Biochemist: Which surface of ribonuclease P protein component 4 does this antibody Fv cover?

The target is: MGFTRSKRILRDLVIQRIHILRDLSHEAIRRGDVELALVASSMIFRLSMRNSVRLPKEIKRGFCKKCRAPLIPGLTAMVRLRRKGSRKLRIVTCLLCWNIHRLELKQG

The starting Fv is: VH: QVQLVQSGAEVKKPGSSVKVSCKASGGSFSSLGTHWVRQAPGQGLEWIGRIMPLIDNINYNQKFKGRATITADKSTSTAYMELSSLRSEDTAVYYCARPVLGRLGILAYWGQGTLVTVSS VL: QIQLTQSPSSLSASVGDRVTITCSASSSVTYTYWYQQKPGKAPKAWIYYTSNLYSGVPSRFSGSGSGTDYTLTISSLQPEDFATYYCQQFYDRSLTFGGGTKVEIK

Predicted structure:
């Protein structure tokens, strides 16, 4: 009970920090500071790993799996939609390292 | 604001190598990468590859894989492209070029070009 | 690897003419980019993201297209527009250029 409550509080603090760092990373890109953006994103992943806190999917999908850059459409990422039958495929290319990320979207 | 200055013209024999330099001034050399593009006389543009020093990332056109080596020196803001096993069809003007943030798909800044002539 | 086919490879036109250059990709692409090159000079960025004019490009230029078919149009050709125009794409981790379209004075 005390152990479970303490673990929940730590997780919530780590997640709060991760959101702050995500915002910093995006702000850095808007200002053209790619180095700061990469430092901020690397800190997100270090915090997740160091504290054994799973990244929310919306945070994890917002960064390149290869170079850890924030994926911002029109700035650091190119987004393409492909239709495959009744399914949609979202293709995100990191414009810094050119790594390609594919996400299947469900229709219905 | 970014200015790219390349090394001078070179005349080479078949089978040799050439190393072209591209020194950048203004902007962040490491942040956005440097591309190499060539143009044979009377011909179109051909992409060779790029280097993104900030993330240690290099990409090559498959046609040049094994012959082209792209490197960079952050301390001098200089990128290099070396092409080995030269043939007469490698005679071309070699350009370095860079994109700009917010328009990463287009090469905004170009060097003056380096003529490499391969002949006996 | 994607291939870009520009058409025509060359054309002759008079000042004031409307000029249209096409660029066809072998596979669907997201955006097409255009460069202007004059003899003895490096290419200049001209159009990005299919339809956006690069800084300093006159408003008589326009770009359009989607999927595999893209165009560059000059609404009223001027003397300074005589050059070679290249389309370009980024697809599958490579940059590819079209063969170029030379616009010459008639």
């Amino acid at each position: 009970m005390g152990f479970t409550r303490s673990k929940r509080i730590l997780r919530d603090l780590v997640i709060q920090r991760i959101h702050i760092l995500r915002d910093l990373s995006h702000e850095a890109i808007r200002r053209g500071d790619v180095e700061l953006a990469l430092v901020a994103s690397s800190m997100i992943f270090r915090l997740s790993m160091r504290n054994s806190v799973r990244l929310p999917k919306e945070i994890k999908r917002g960064f390149c799996k290869k170079c850890r850059a924030p994926l911002i459409p029109g700035l650091t990422a190119m987004v393409r939609l492909r239709r495959k039958g009744s399914r949609k495929l979202r293709i995100v290319t990191c414009l810094l390292c050119w790594n390609i990320h594919r996400l299947e979207l469900k229709q219905g | 604001q970014v200015q790219l200055v390349q090394s001078g013209a070179e005349v080479k024999k078949p089978g040799s190598s050439v190393k072209v330099s591209c020194k950048a001034s203004g902007g962040s050399f490491s942040s956005l990468g440097t591309h190499w593009v060539r143009q044979a006389p009377g011909q179109g543009l051909e992409w060779i590859g790029r280097i993104m020093p900030l993330i240690d990332n290099i990409n090559y056109n498959q046609k040049f894989k094994g012959r082209a080596t792209i490197t960079a020196d952050k301390s001098t803001s200089t990128a290099y492209m070396e092409l080995s096993s030269l043939r007469s069809e490698d005679t071309a003007v070699y350009y370095c070029a860079r994109p700009v943030l917010g328009r990463l798909g287009i090469l905004a800044y170009w060097g003056q070009g380096t003529l490499v002539t391969v002949s006996s | 690897q994607i291939q870009l086919t520009q058409s025509p490879s060359s054309l002759s036109a008079s000042v004031g003419d409307r000029v249209t250059i096409t660029c066809s990709a072998s596979s669907s692409v997201t955006y097409t980019y255009w460069y202007q090159q004059k003899p003895g000079k490096a290419p200049k960025a001209w159009i990005y993201y299919t339809s956006n004019l690069y800084s300093g490009v006159p408003s008589r230029f326009s770009g359009s297209g989607s999927g595999t078919d893209y165009t560059l149009t000059i609404s009223s050709l001027q003397p300074e527009d005589f050059a070679t125009y290249y389309c370009q794409q980024f697809y599958d981790r490579s940059l590819t250029f079209g063969g170029g379209t030379k616009v010459e004075i008639k």

Structural biologist: A helical patch around V34, strands carrying M78 and W98, and neighboring loops. Every structure and outcome here is a computed assessment of the interface, not a measurement. H: and L: mark the antibody's heavy and light chains, each numbered sequentially; target residues have no prefix. The template is the best design so far.

Biochemist: Round one is H:L54D, in CDR-H2, where leucine rests against V34, E35 and L38. Would it bind less well than the template?

Structural biologist: Yes, far less well by prediction, so leucine stays. The variant cannot be placed reliably. Aspartate probably sacrifices hydrophobic packing and is repelled by E35.

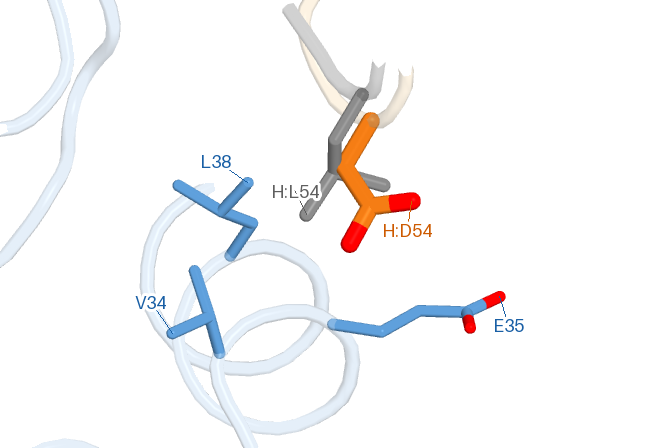
H:L54D beside V34, E35 and L38, with the old side chain gray, the new orange and target residues blue. These views use one predicted model apiece and draw its polar contacts as dashes; the discussion ignores those that don't recur across predictions.

Biochemist: In CDR-H3, H:G102 grazes G74 and L75. Should I worry that H:G102E might wreck binding?

Structural biologist: No, it is predicted to enhance it, and joins the template. Glutamate only grazes the same residues, so the contacts don't explain the gain.

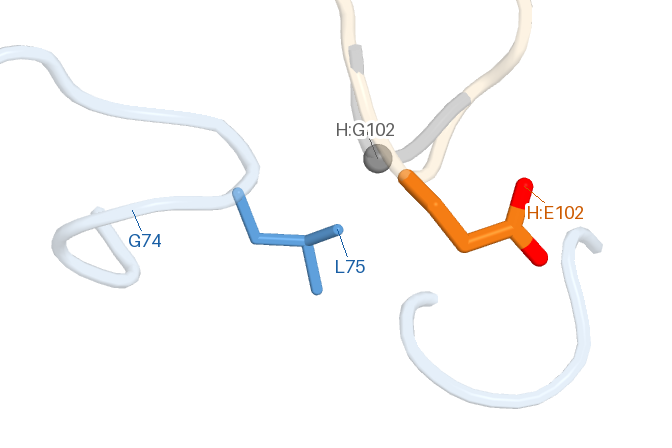
H:G102E beside G74 and L75.

Biochemist: H:M52V comes with H:A108D. The CDR-H2 methionine leans on L96; the CDR-H3 alanine has no lasting target contact. Stronger or weaker candidate?

Structural biologist: Stronger, the prediction suggests, and both carry forward. Valine just brushes L96, and aspartate makes no stable contact. The cause is unclear, and neither edit can take the credit alone.

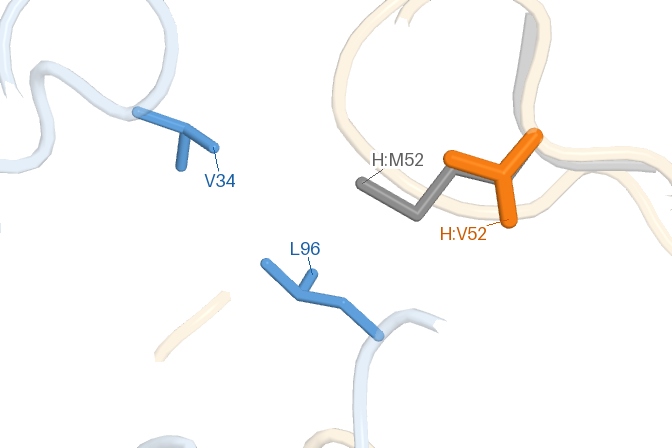
H:M52V beside V34 and L96.

Biochemist: H:G105P replaces a CDR-H3 glycine with no consistent target contact. Would binding suffer?

Structural biologist: No, predicted binding improves, making this the template. Proline lightly meets M78 and L95, while H:L101 trades G32 and V34 for L75. Proline's rigidity may favor a useful loop shape.

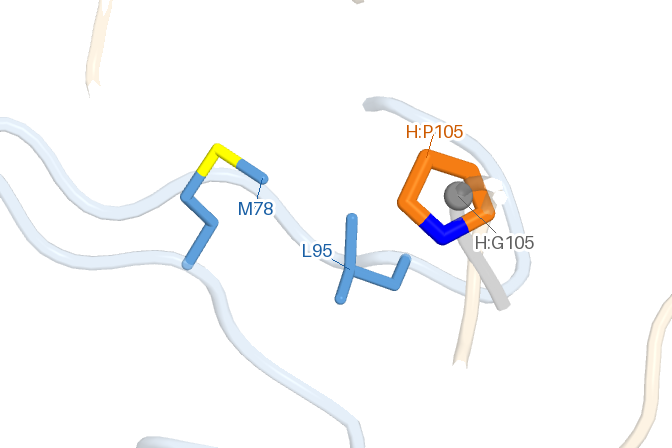
H:G105P beside M78 and L95.

Biochemist: H:E102G removes the glutamate skimming G74 and L75. Is that cause for worry?

Structural biologist: No, it seems to leave predicted binding alone, and the template keeps glutamate. Glycine skims the same residues. Glutamate's earlier advantage may depend on the surrounding sequence, which has since changed.

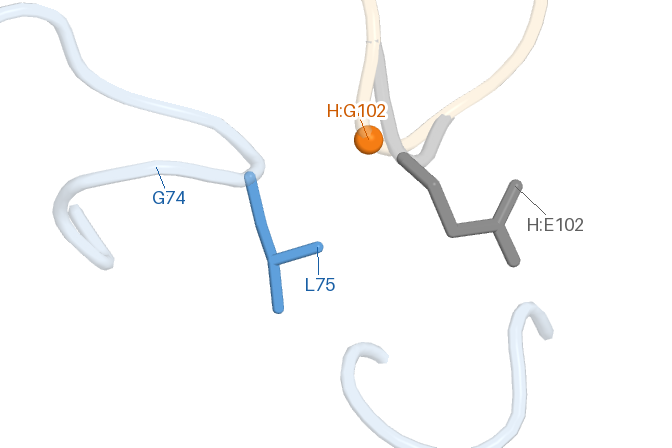
H:E102G beside G74 and L75.

Biochemist: H:L101, in CDR-H3, now lies against I29 and L75. Is H:L101F stronger or weaker?

Structural biologist: Neither; it is modelled as equivalent, so leucine remains. The ring keeps those contacts and adds G32, V34 and T76. Touching more surface evidently need not help.

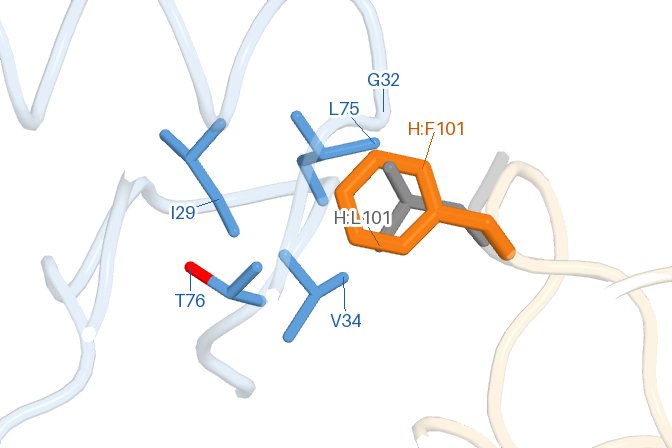
H:L101F beside I29, G32, V34, L75 and T76.

Biochemist: In the same loop, H:I106 has no regular target partner. Would H:I106S bind less well?

Structural biologist: No, about as well in the prediction; isoleucine stays. Serine has no partner either, which may explain the tolerance.

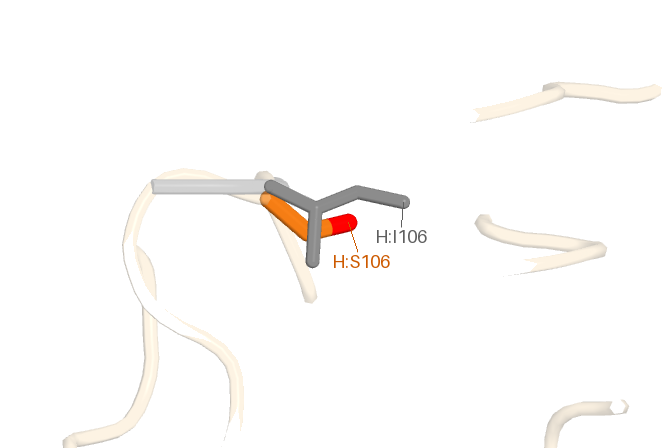
H:I106S, with no target residue close enough to draw.

Biochemist: H-chain aside, L:T30 in CDR-L1 sits against M78. Could L:T30D ruin binding?

Structural biologist: Predicted binding hardly moves, so threonine stays. Aspartate instead contacts R80 and forms a salt bridge with it. Losing M78, or stripping water from the charges, may offset that attraction.

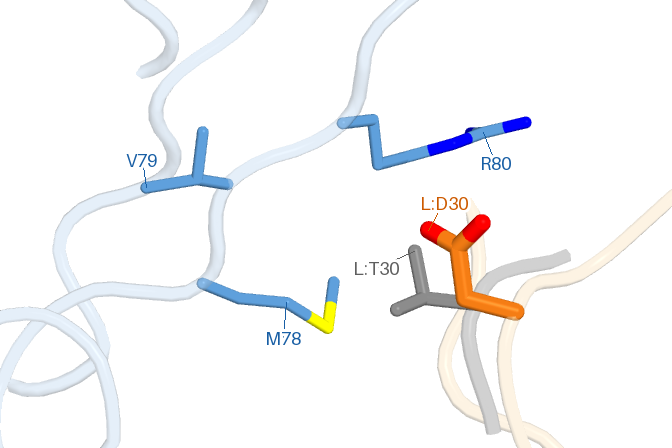
L:T30D beside M78, V79 and R80.

Biochemist: L:S94, in CDR-L3, just reaches W98. Does L:S94F make a stronger or weaker candidate?

Structural biologist: An equivalent one, as computed, and it is not kept. Phenylalanine also only brushes W98, suggesting this position is poorly placed for ring stacking.

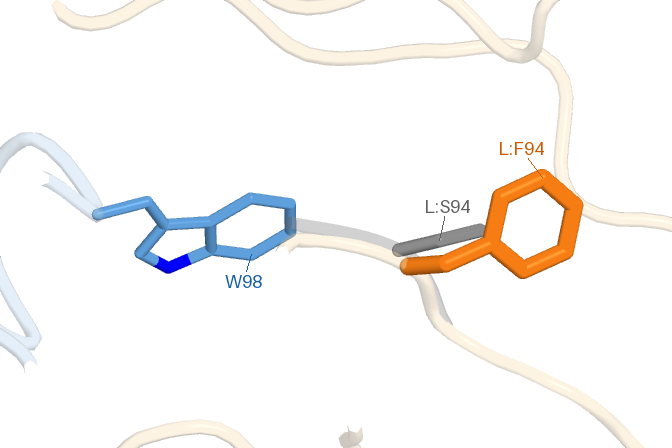
L:S94F beside W98.

Biochemist: Would L:T30S, trimming the threonine against M78, weaken binding?

Structural biologist: No, expected binding is similar, and the template stands. Serine maintains that contact, so threonine's methyl group looks dispensable.

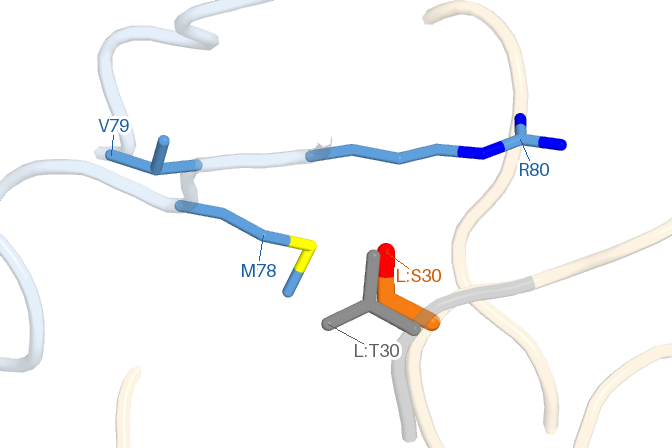
L:T30S beside M78, V79 and R80.

Biochemist: This round pairs H:I55L with L:S94T. The CDR-H2 isoleucine nestles against C67, L96 and C97; the serine grazes W98. Should I fear for binding?

Structural biologist: No, it looks unchanged in the model, and neither edit is adopted. Both new residues reproduce the old contacts, plausibly because their chemistry is so similar.

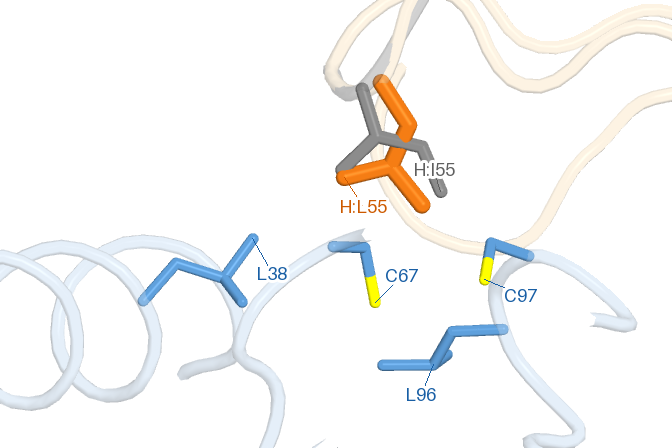
H:I55L beside L38, C67, L96 and C97.

Biochemist: L:Y31F takes the hydroxyl off a CDR-L1 tyrosine resting on M78. Stronger or weaker?

Structural biologist: Neither, by prediction, so tyrosine remains. Phenylalanine meets M78 more faintly, implying that neither the hydroxyl nor snug packing is critical here.

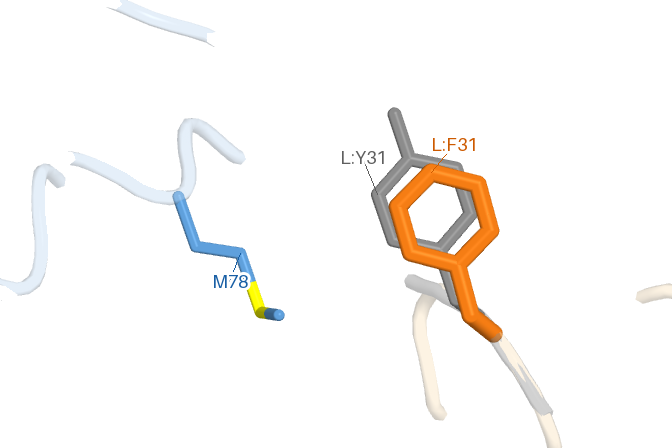
L:Y31F beside M78.

Biochemist: L:F90, in CDR-L3, presses against M78, T93, L95 and W98. Would L:F90L bind less well?

Structural biologist: No, about equally as modelled; phenylalanine stays. Leucine retains only M78 and W98, while H:R50 gains a hydrogen bond to the C97 backbone. That bond may compensate, or the remaining packing may suffice.

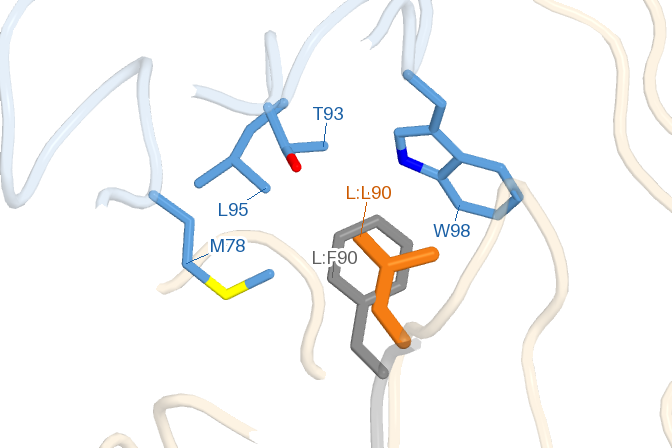
L:F90L beside M78, T93, L95 and W98.

Biochemist: Might H:I55L alone spoil binding, given isoleucine's contacts with C67, L96 and C97?

Structural biologist: It is predicted to make little difference, and is not kept. Leucine covers the same residues, and H:R50 again bonds to the C97 backbone. Either hydrophobic shape seems to fit.

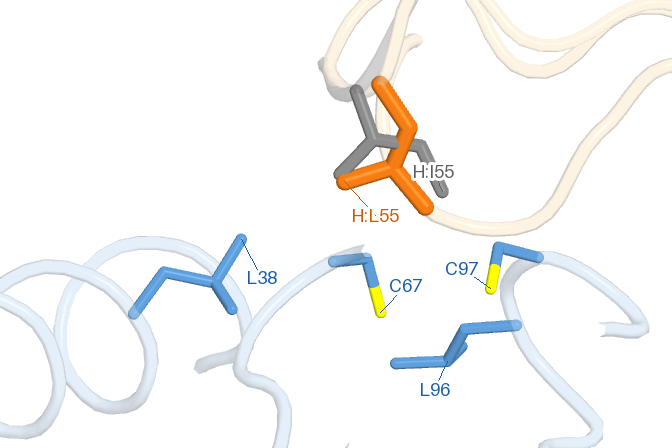
H:I55L beside L38, C67, L96 and C97.

Biochemist: Now H:I55L, at that same patch, accompanies H:G33A, at a CDR-H1 glycine lacking persistent target contact. Stronger or weaker?

Structural biologist: Computed binding is comparable, so the template holds. Alanine stays disengaged, leucine loses C97, and H:L54 loses L38. Meanwhile H:R50 and H:N57 gain hydrogen bonds to the C97 backbone, perhaps balancing those losses.

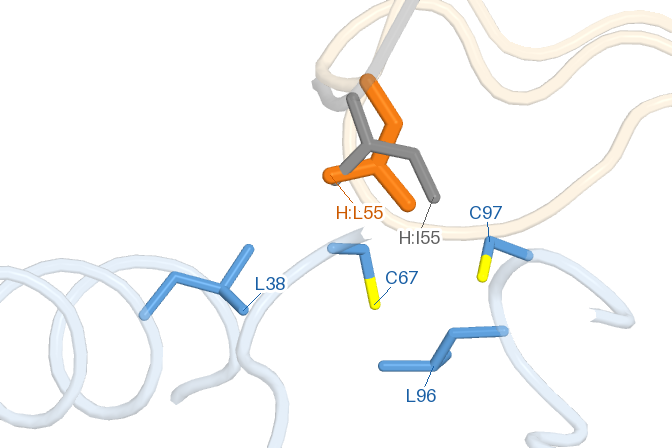
H:I55L beside L38, C67, L96 and C97.

Biochemist: Would H:E102Y, replacing the glutamate that brushes G74 and L75, reduce binding?

Structural biologist: No, the prediction is much the same, and glutamate stays. Tyrosine settles against L75, but with glycine also equivalent, this template seems fairly indifferent here.

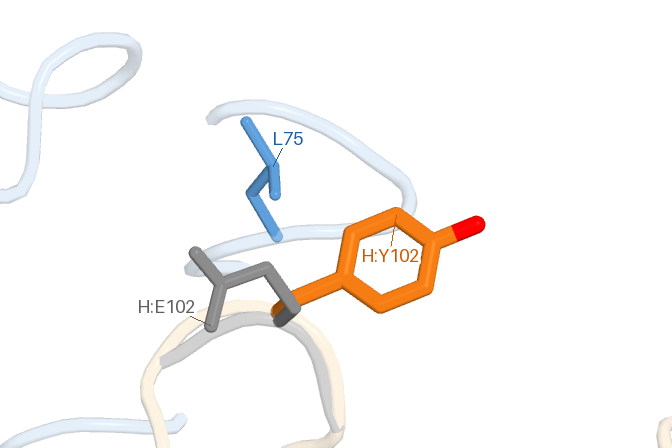
H:E102Y beside L75.

Biochemist: H:L32, in CDR-H1, makes glancing contact with V34 and L96. Should H:L32F worry me?

Structural biologist: No, modelled binding holds level, and leucine remains. Phenylalanine sits more fully on both residues; the contacts don't explain why that brings no gain.

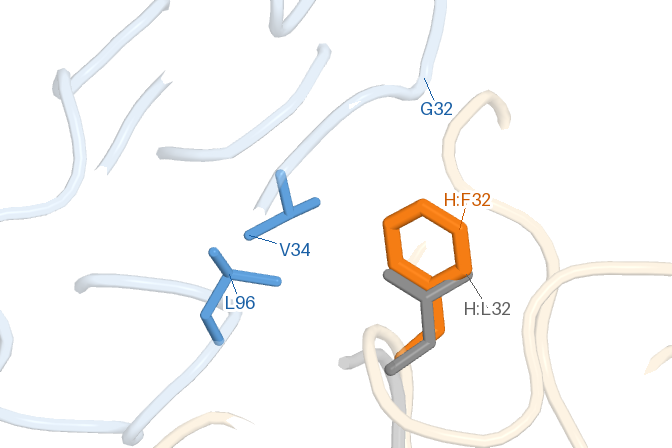
H:L32F beside G32, V34 and L96.

Biochemist: Which design ranks best overall?

Structural biologist: The template carrying H:M52V, H:G102E, H:G105P and H:A108D, predicted to bind far better than the start.

Its sequence is: VH: QVQLVQSGAEVKKPGSSVKVSCKASGGSFSSLGTHWVRQAPGQGLEWIGRIVPLIDNINYNQKFKGRATITADKSTSTAYMELSSLRSEDTAVYYCARPVLERLPILDYWGQGTLVTVSS VL: QIQLTQSPSSLSASVGDRVTITCSASSSVTYTYWYQQKPGKAPKAWIYYTSNLYSGVPSRFSGSGSGTDYTLTISSLQPEDFATYYCQQFYDRSLTFGGGTKVEIK

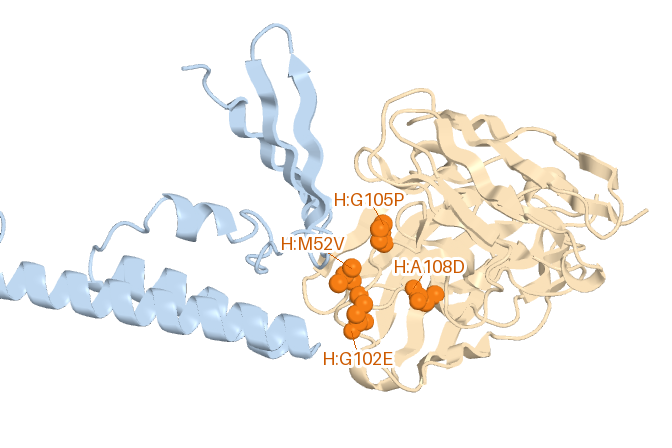
The final complex, with the target pale blue, the binder pale orange and side chains differing from the start as orange spheres.

Biochemist: What does this target want from a binder?

Structural biologist: The predictions favor largely hydrophobic coverage: H:L54 on V34, E35 and L38; isoleucine or leucine at H:55 against C67 and L96; and leucine or phenylalanine both at H:101, against I29 and L75, and at L:90, against M78 and W98. H:H35, H:W47, H:R50, H:N59, L:R93 and L:L95 also surround W98, and H:R50 bonds to the L96 backbone, though no round tests those positions.

They also favor proline at H:105, possibly for loop shape, and H:V52 together with H:D108, while H:102 accepts varied side chains in the final template. They argue against aspartate at H:54, and show no reward for the extra aromatic bulk tried or for a salt bridge to R80.